Variations on a nanobody against a Helicobacter metalloprotease

The surface covered by this nanobody, on a putative metalloprotease from Helicobacter, was mostly helical, with strands and loops contributing the rest. It mixed aromatic and aliphatic side chains with polar and charged ones.

The target sequence was: MLKALQNSYPNAKSIYIETKAIMYPRIVIKADLSVYVRVPKAFSQEQILDFIHTHQSWIHTTLNKLQAQKQDSHIFLQSHTGEIPVFGEWLRYEKILTASTAESTPNSPQPHRLKAILRTLLLEYITQQCAFYASLMGLVYKDIKITNALSRFGSCTFDNRLRFSFMLIFADKKLIDYVIIHELSHIVHKNHSQSFWNLVERFCPNAKAHRKALRKQARFYPALLQRLSI

The starting binder was: EVQLVESGGGLVQAGGSLRLFCAASGFISSDDNDAWLRQAPGKRREWVALIFDDGESSYAKSVKDRFTISRDNAKNTVSLQMNSLKPEDTAIYFCAKNQLFKFGSKVSWGQGTQVTVSS

This is the structural model for those sequences.
């Protein structure tokens, strides 16, 4: 079954069939071209194959789109060999390594040193901007952390702890500020209602345009992180 | 370091007008966001107006259409024109400047200026 599925979907990196405690089956295709077919425990092999076949057009279209995006990212990054975008500005990595007085050991691998410097820059920027916007918005949050999430740029926990993806270091400052205001607004509105967007847009004009720009710009971020081993 | 000094506060009768100024000195960045906030006795500090680096502005509901924030880059000043003043506008008014630098940002606050609106 898996070998035949792999032959039918040559653009897929791998195909996983997972039995879950769920009512309805679903297919998830990740940016690395891995396909996850999640099915209820009661599904037979025939039902699994029928489910996949019913959705085969969507699987092929999605795999082709993601593969094209991955290739476009690699081509784009070739024009920036030896450079890293920091707050949206492409800088040679040597200048980044000297931008901070690093107290880490000189023997640390360069990717670890690079990540530590970039994480520190991002955390310092986000901490300042969160304090500023929270003061304007009349809001209180508990803490801030930088995460390694690749599937989202930020989150706000139910108890108002703010989390921001390390990938944001590559984004223009206006896009980072949009994410900050977005997550702060979740202290007041736990969904993406019109009231939520009204709050966001009061402090971030053109917030939806910034969201779109960030999503487009971020298409190459996973490839960049892989290239830099960070 | 930017230093901010507010001026133009005072006592005014309800229905009157007042113009506040926030003078900035020191290092000035090209991507500043400027704001006015206020704090009435016994209340939390609240946002009043925000002017973005591109010149667009935003206002709290309570002051919209009565207050206007503006910026004079030649004089490094931010002002707040306050019209149709009400006793509930009585507060200490603070300006804030959020400067965005190449590798960071900074927020500076003024000391505040008192506005009192008598009935």
């Amino acid at each position: 079954m898996l070998k035949a599925l792999q032959n039918s979907y040559p653009n897929a990196k791998s195909i996983y069939i997972e039995t879950k405690a769920i009512m309805y089956p679903r297919i998830v295709i990740k940016a690395d071209l891995s396909v996850y077919v999640r099915v209820p425990k009661a599904f037979s092999q025939e039902q699994i194959l029928d489910f996949i076949h019913t959705h085969q057009s969507w699987i092929h279209t999605t795999l082709n789109k993601l593969q094209a995006q991955k290739q476009d990212s690699h081509i784009f990054l070739q024009s920036h060999t030896g450079e890293i975008p920091v707050f949206g500005e492409w800088l040679r990595y040597e200048k980044i390594l000297t931008a901070s007085t690093a107290e880490s050991t000189p023997n640390s691998p360069q990717p670890h040193r690079l990540k530590a410097i970039l994480r520190t820059l991002l955390l310092e920027y986000i901490t300042q901007q969160c304090a500023f916007y929270a003061s304007l918005m009349g809001l209180v949050y508990k803490d801030i952390k930088i995460t390694n999430a690749l599937s989202r740029f930020g989150s706000c926990t139910f108890d108002n702890r703010l989390r921001f993806s390390f990938m944001l270091i590559f984004a223009d400052k206006k896009l980072i500020d949009y994410v900050i205001i977005h997550e702060l607004s979740h202290i007041v509105h736990k969904n993406h209602s019109q009231s939520f967007w009204n709050l966001v847009e009061r402090f971030c004009p053109n917030a939806k345009a910034h969201r779109k720009a960030l999503r487009k710009q971020a298409r190459f971020y996973p490839a960049l992180l892989q290239r830099l081993s960070i | 370091e930017v230093q901010l000094v507010e001026s133009g506060g005072g006592l005014v009768q309800a229905g009157g007008s007042l113009r506040l100024f926030c003078a900035a000195s020191g290092f000035i960045s090209s991507d500043d966001n400027d704001a006015w906030l206020r704090q009435a006795p016994g209340k939390r500090r609240e946002w009043v107006a925000l002017i973005f680096d591109d010149g667009e502005s935003s206002y709290a509901k309570s002051v919209k259409d009565r207050f206007t924030i503006s910026r004079d880059n030649a004089k490094n000043t931010v002002s707040l024109q306050m019209n149709s003043l009400k006793p509930e506008d009585t507060a200490i008014y603070f300006c804030a400047k959020n400067q965005l630098f190449k590798f960071g940002s900074k927020v500076s606050w003024g000391q505040g200026t008192q506005v009192t609106v008598s009935s």

All structures and outcomes here came from computer prediction rather than measurement, and real binding may differ. Residues are numbered sequentially along each chain, not by an antibody scheme. Each step made one mutation in the best binder so far, called the reference.

We begin in the binder's CDR3 loop with Lys102Phe, which replaced a lysine that formed a salt bridge with the target's Glu89. In this variant, predicted recognition of the target was far poorer. No reliable bound arrangement emerged, but losing the charge pair was a likely cause.

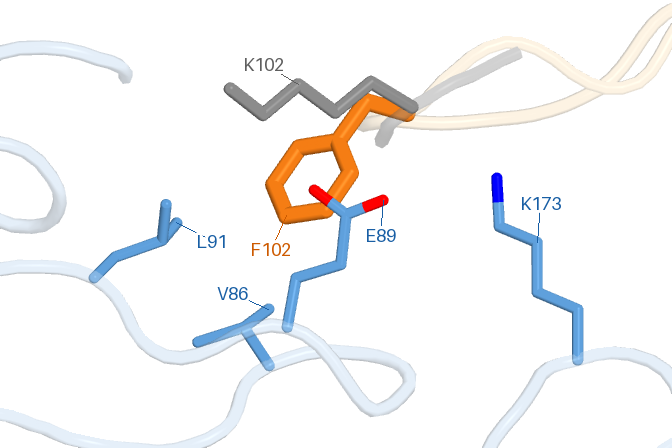
Lys102Phe, with the old side chain in gray, the new one in orange, and target residues Val86, Glu89, Leu91 and Lys173 in blue. Dashes in these pictures mark polar contacts in a single prediction; the discussion ignores those that don't recur across predictions.

In CDR2, Leu50Asn changed a leucine that rested against the target's Leu136. With asparagine introduced, the computed affinity fell sharply. The binder could not be placed with confidence, perhaps because a polar amide made a poor partner for a greasy surface.

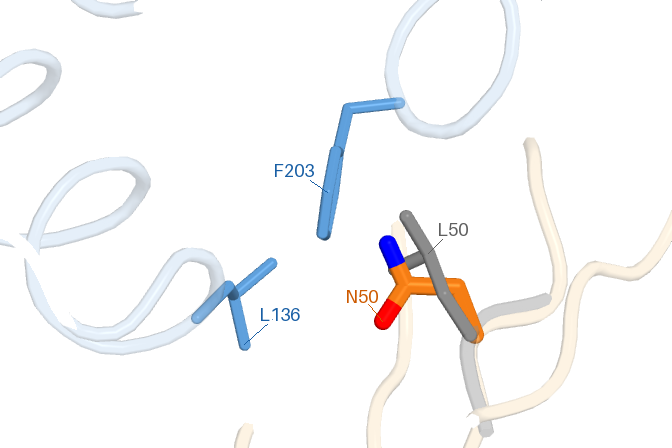
Leu50Asn beside the target's Leu136 and Phe203.

Ser105Ala altered a CDR3 serine that lay against the target's Tyr125 and hydrogen bonded to its Gln129. The binder with alanine was predicted to outbind the reference, and took its place. Alanine packed against both target residues, suggesting that the hydrogen bond had not repaid the cost of taking a hydroxyl out of water. All later variants carried this mutation.

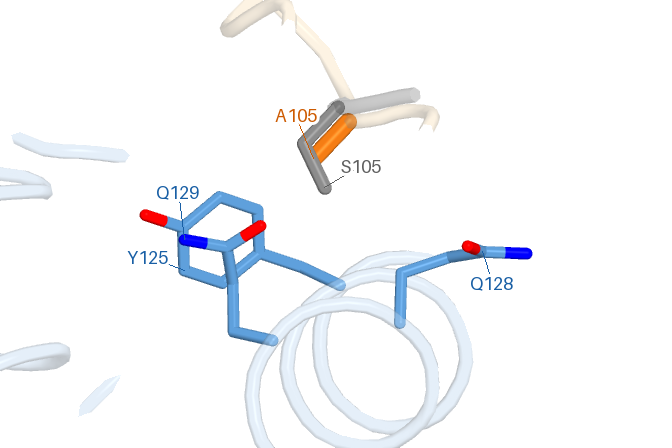
Ser105Ala with target residues Tyr125, Gln128 and Gln129.

Phe103Tyr added a hydroxyl to a CDR3 ring nestled among the target's Val86, Leu91 and Leu121. In this variant, modelled recognition was poorer. Tyrosine kept the first two contacts but lost Leu121, and the binder's Leu100 stopped packing against the target's Tyr125. The hydroxyl probably suited this hydrophobic patch badly and shifted the loop.

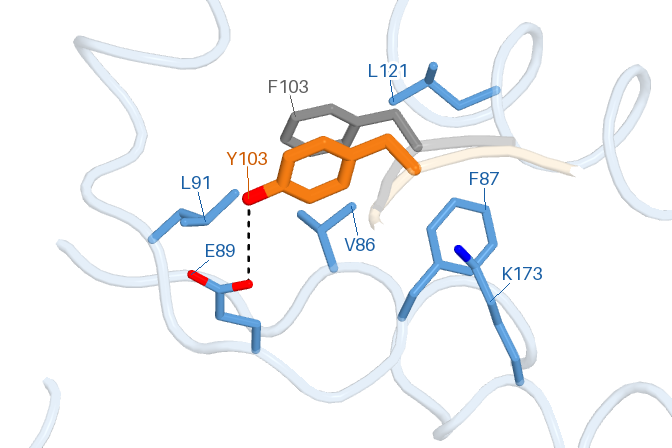
Phe103Tyr among target residues including Val86, Leu91 and Leu121.

Leu50Phe returned to the binder leucine that touched the target's Leu136. With phenylalanine there, the expected affinity dropped steeply. There was no trustworthy complex to inspect, but taken with the asparagine result, this suggested that the site needed leucine's size and shape as well as its hydrophobicity.

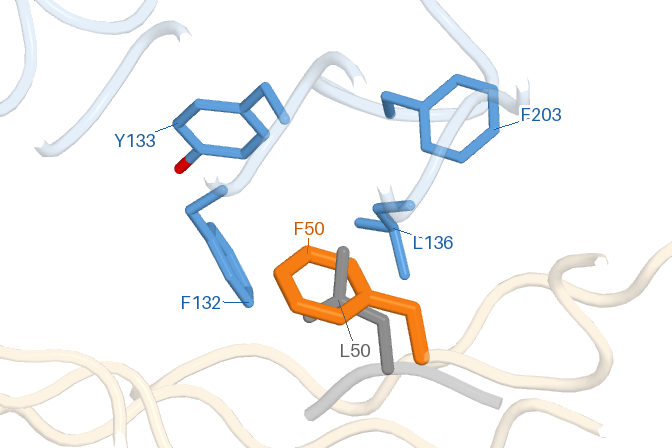
Leu50Phe with the target's Phe132, Tyr133, Leu136 and Phe203.

Lys106Arg exchanged a CDR3 lysine that only grazed the target's Gln128. The resulting binder roughly matched the reference in predicted binding, so lysine stayed. Arginine made the same glancing contact, presumably too marginal for the swap to matter.

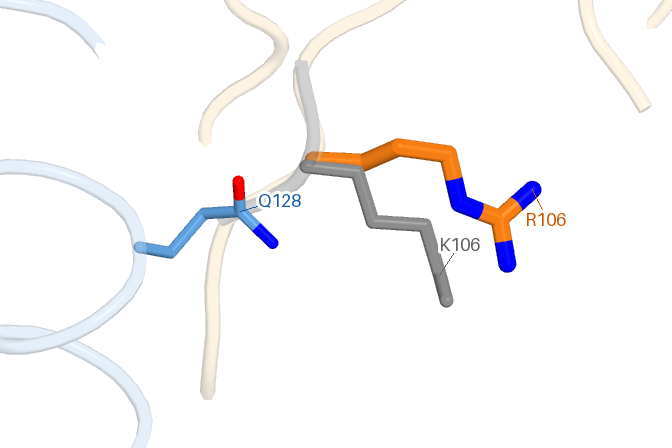
Lys106Arg near the target's Gln128.

Gly104Val put a side chain on a CDR3 glycine that brushed the target's Phe87, Tyr125 and Lys173. In the valine variant, computed recognition was weaker. Valine only skimmed Tyr125 and Lys173, and its branching close to the backbone may have strained the loop without adding useful packing.

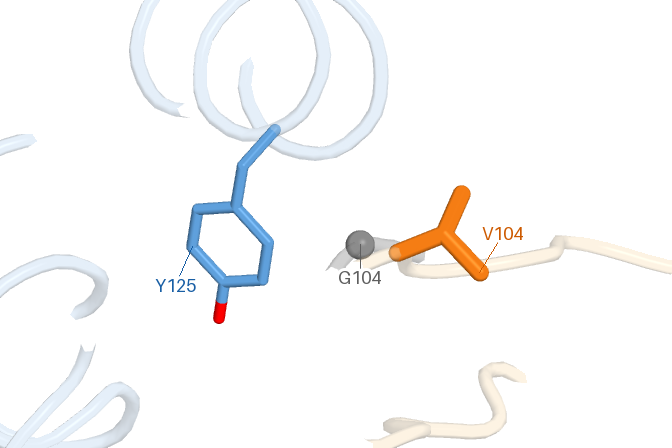
Gly104Val beside the target's Tyr125.

Lys102Asp reversed the charge of the binder lysine paired with the target's Glu89. With aspartate introduced, the predicted affinity fell a long way. The binding geometry was uncertain, but aspartate would be expected to repel the glutamate. Both replacements at this position pointed to a need for the positive charge.

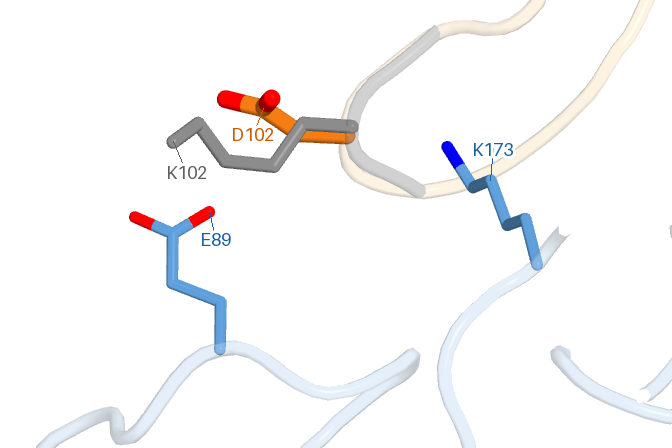
Lys102Asp with target residues Glu89 and Lys173.

Ser58Asp changed a CDR2 serine that hydrogen bonded to the backbone of the target's Arg202. This binder was predicted to underperform the reference. Aspartate lost the bond and hardly met Arg202, plausibly because a carboxylate, unlike a hydroxyl, cannot donate a hydrogen bond to a backbone carbonyl.

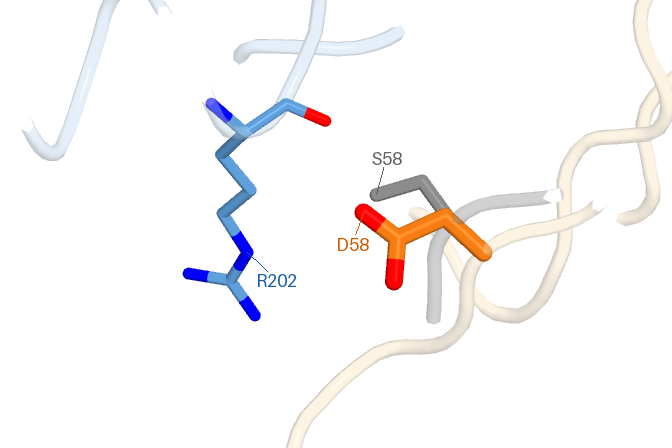
Ser58Asp next to the target's Arg202.

Ser58Tyr replaced the same serine, the partner of the target's Arg202 backbone, with an aromatic residue. In this variant, modelled recognition was much poorer. No dependable complex was obtained. Tyrosine also offered a hydroxyl, but on a ring probably too long and bulky for the place serine had occupied.

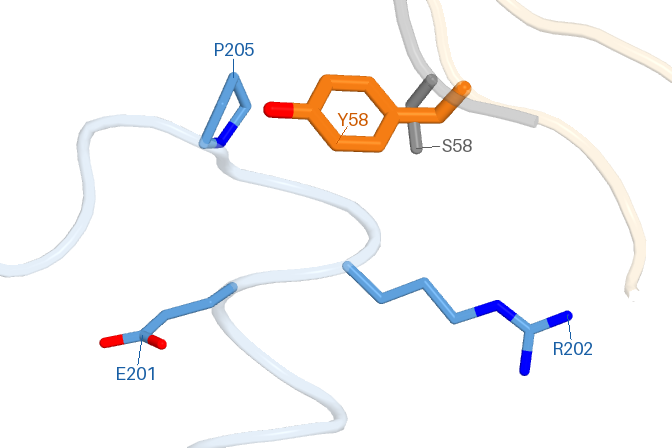
Ser58Tyr with the target's Glu201, Arg202 and Pro205.

Gly104Arg revisited the binder glycine in light contact with the target's Phe87, Tyr125 and Lys173. With arginine introduced, the computed affinity held about steady, and the reference kept glycine. Arginine merely brushed Tyr125. Since this larger residue was tolerated, valine's difficulty seemed to lie in its shape rather than its size.

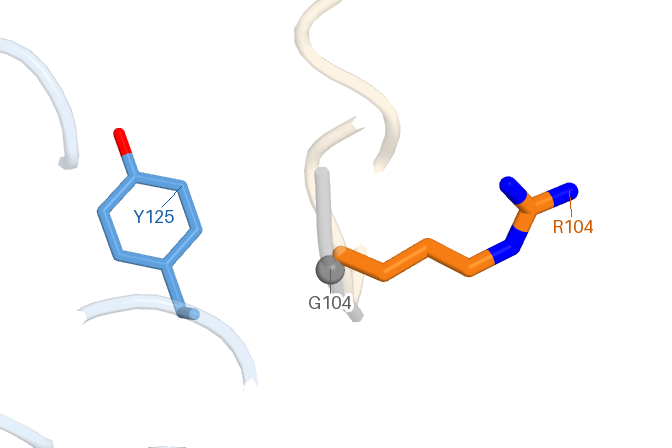
Gly104Arg near the target's Tyr125.

Leu100Thr shortened a CDR3 residue that leaned on the target's Tyr125. The threonine binder fell short of the reference in predicted binding. It made only faint contact with the target's Tyr125 and Gln129, so the smaller, more polar side chain apparently could not replace leucine's packing against the ring.

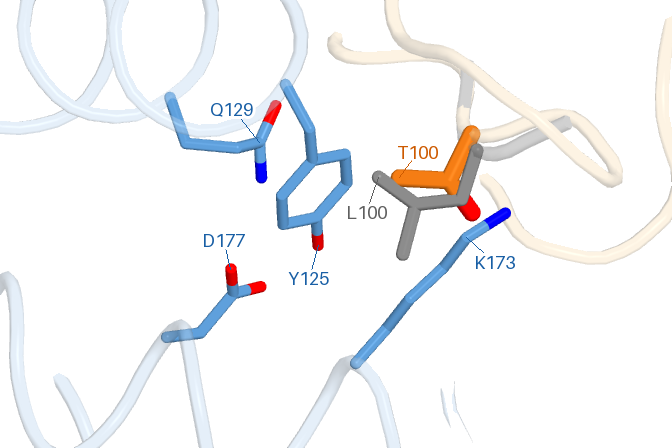
Leu100Thr with target residues Tyr125, Gln129, Lys173 and Asp177.

Lys106Thr removed the charge from the binder position that just reached the target's Gln128. In this variant, predicted recognition was intact, and the reference was unchanged. Threonine touched Gln128 just as lightly, which suggested that neither length nor positive charge mattered much here.

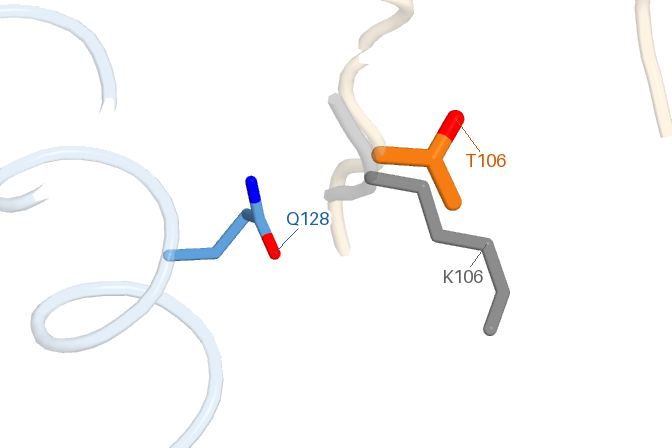
Lys106Thr beside the target's Gln128.

Val107Leu enlarged a CDR3 valine seated against the target's Phe132. With leucine introduced, the modelled affinity fell sharply. The binder had no convincing placement, so contacts could not explain the loss, though a snug site might have left no room for the extra carbon.

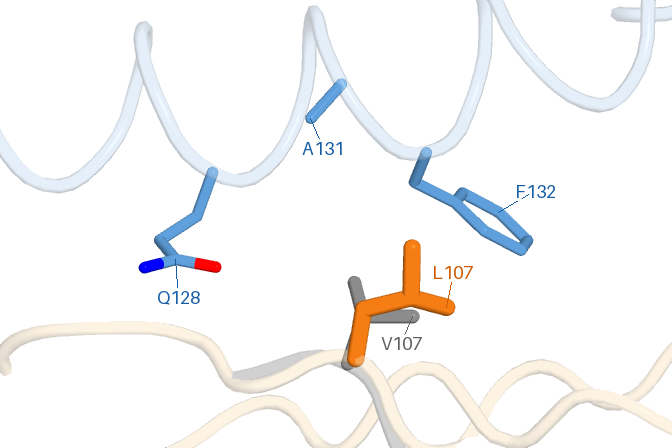
Val107Leu with the target's Gln128, Ala131 and Phe132.

In CDR1, Asn33Arg replaced an asparagine that also lay against the target's Phe132. The binder with arginine was predicted to outbind the reference by a wide margin, and became the new reference. Arginine hydrogen bonded to the target's Tyr133 and formed a salt bridge with its Asp177. Elsewhere, binder Leu50 gained packing against target Phe203, and binder Leu100 against target Lys173. The long, positive side chain probably reached partners that asparagine could not, and may have helped the neighbouring loops settle.

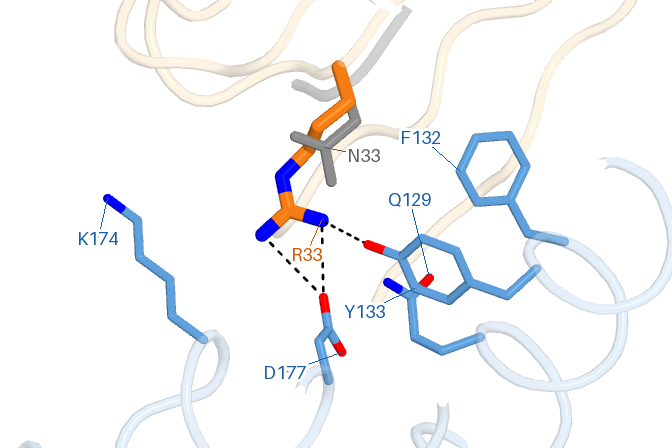
Asn33Arg among the target's Gln129, Phe132, Tyr133, Lys174 and Asp177.

The best design overall thus carried Ser105Ala and Asn33Arg. Its interface was modelled with confidence, and its predicted binding was far better than that of the starting binder.

Its sequence was: EVQLVESGGGLVQAGGSLRLFCAASGFISSDDRDAWLRQAPGKRREWVALIFDDGESSYAKSVKDRFTISRDNAKNTVSLQMNSLKPEDTAIYFCAKNQLFKFGAKVSWGQGTQVTVSS

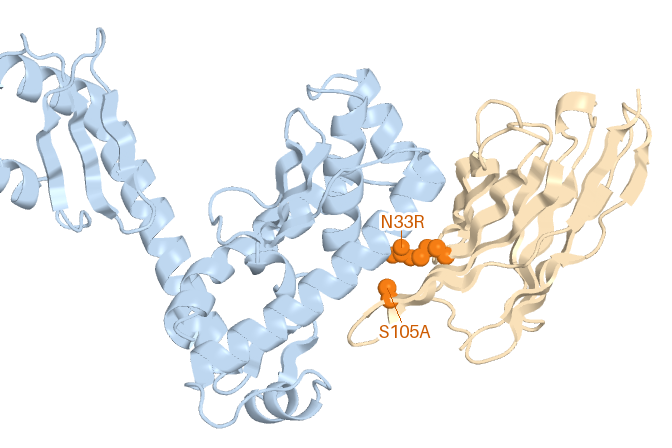
The whole final complex, with the target in pale blue, the binder in pale orange, and the binder's Arg33 and Ala105 side chains as orange spheres.

So what did this target want from a binder? The predictions favored positive side chains facing its acids: Arg33 for the target's Asp177, and Lys102 for its Glu89. They also favored closely fitted nonpolar residues, with Leu50 against the target's Leu136 and Phe203, Leu100 and Ala105 against its Tyr125, Phe103 against its Val86, Leu91 and Leu121, and Val107 against its Phe132. At binder position 58 they preferred serine, a small hydrogen bond donor. The binder's Leu37, Trp47, Phe52, Asp53, Asn98 and Trp109 also made contacts, but were never varied.

Binder position 106 tolerated both replacements tried, and 104 accepted arginine but not valine. The changes to avoid, by these predictions, were removing the positive charge at 102, putting polar groups into the hydrophobic contacts, placing an acid at 58, and adding bulk at 50, 58 or 107.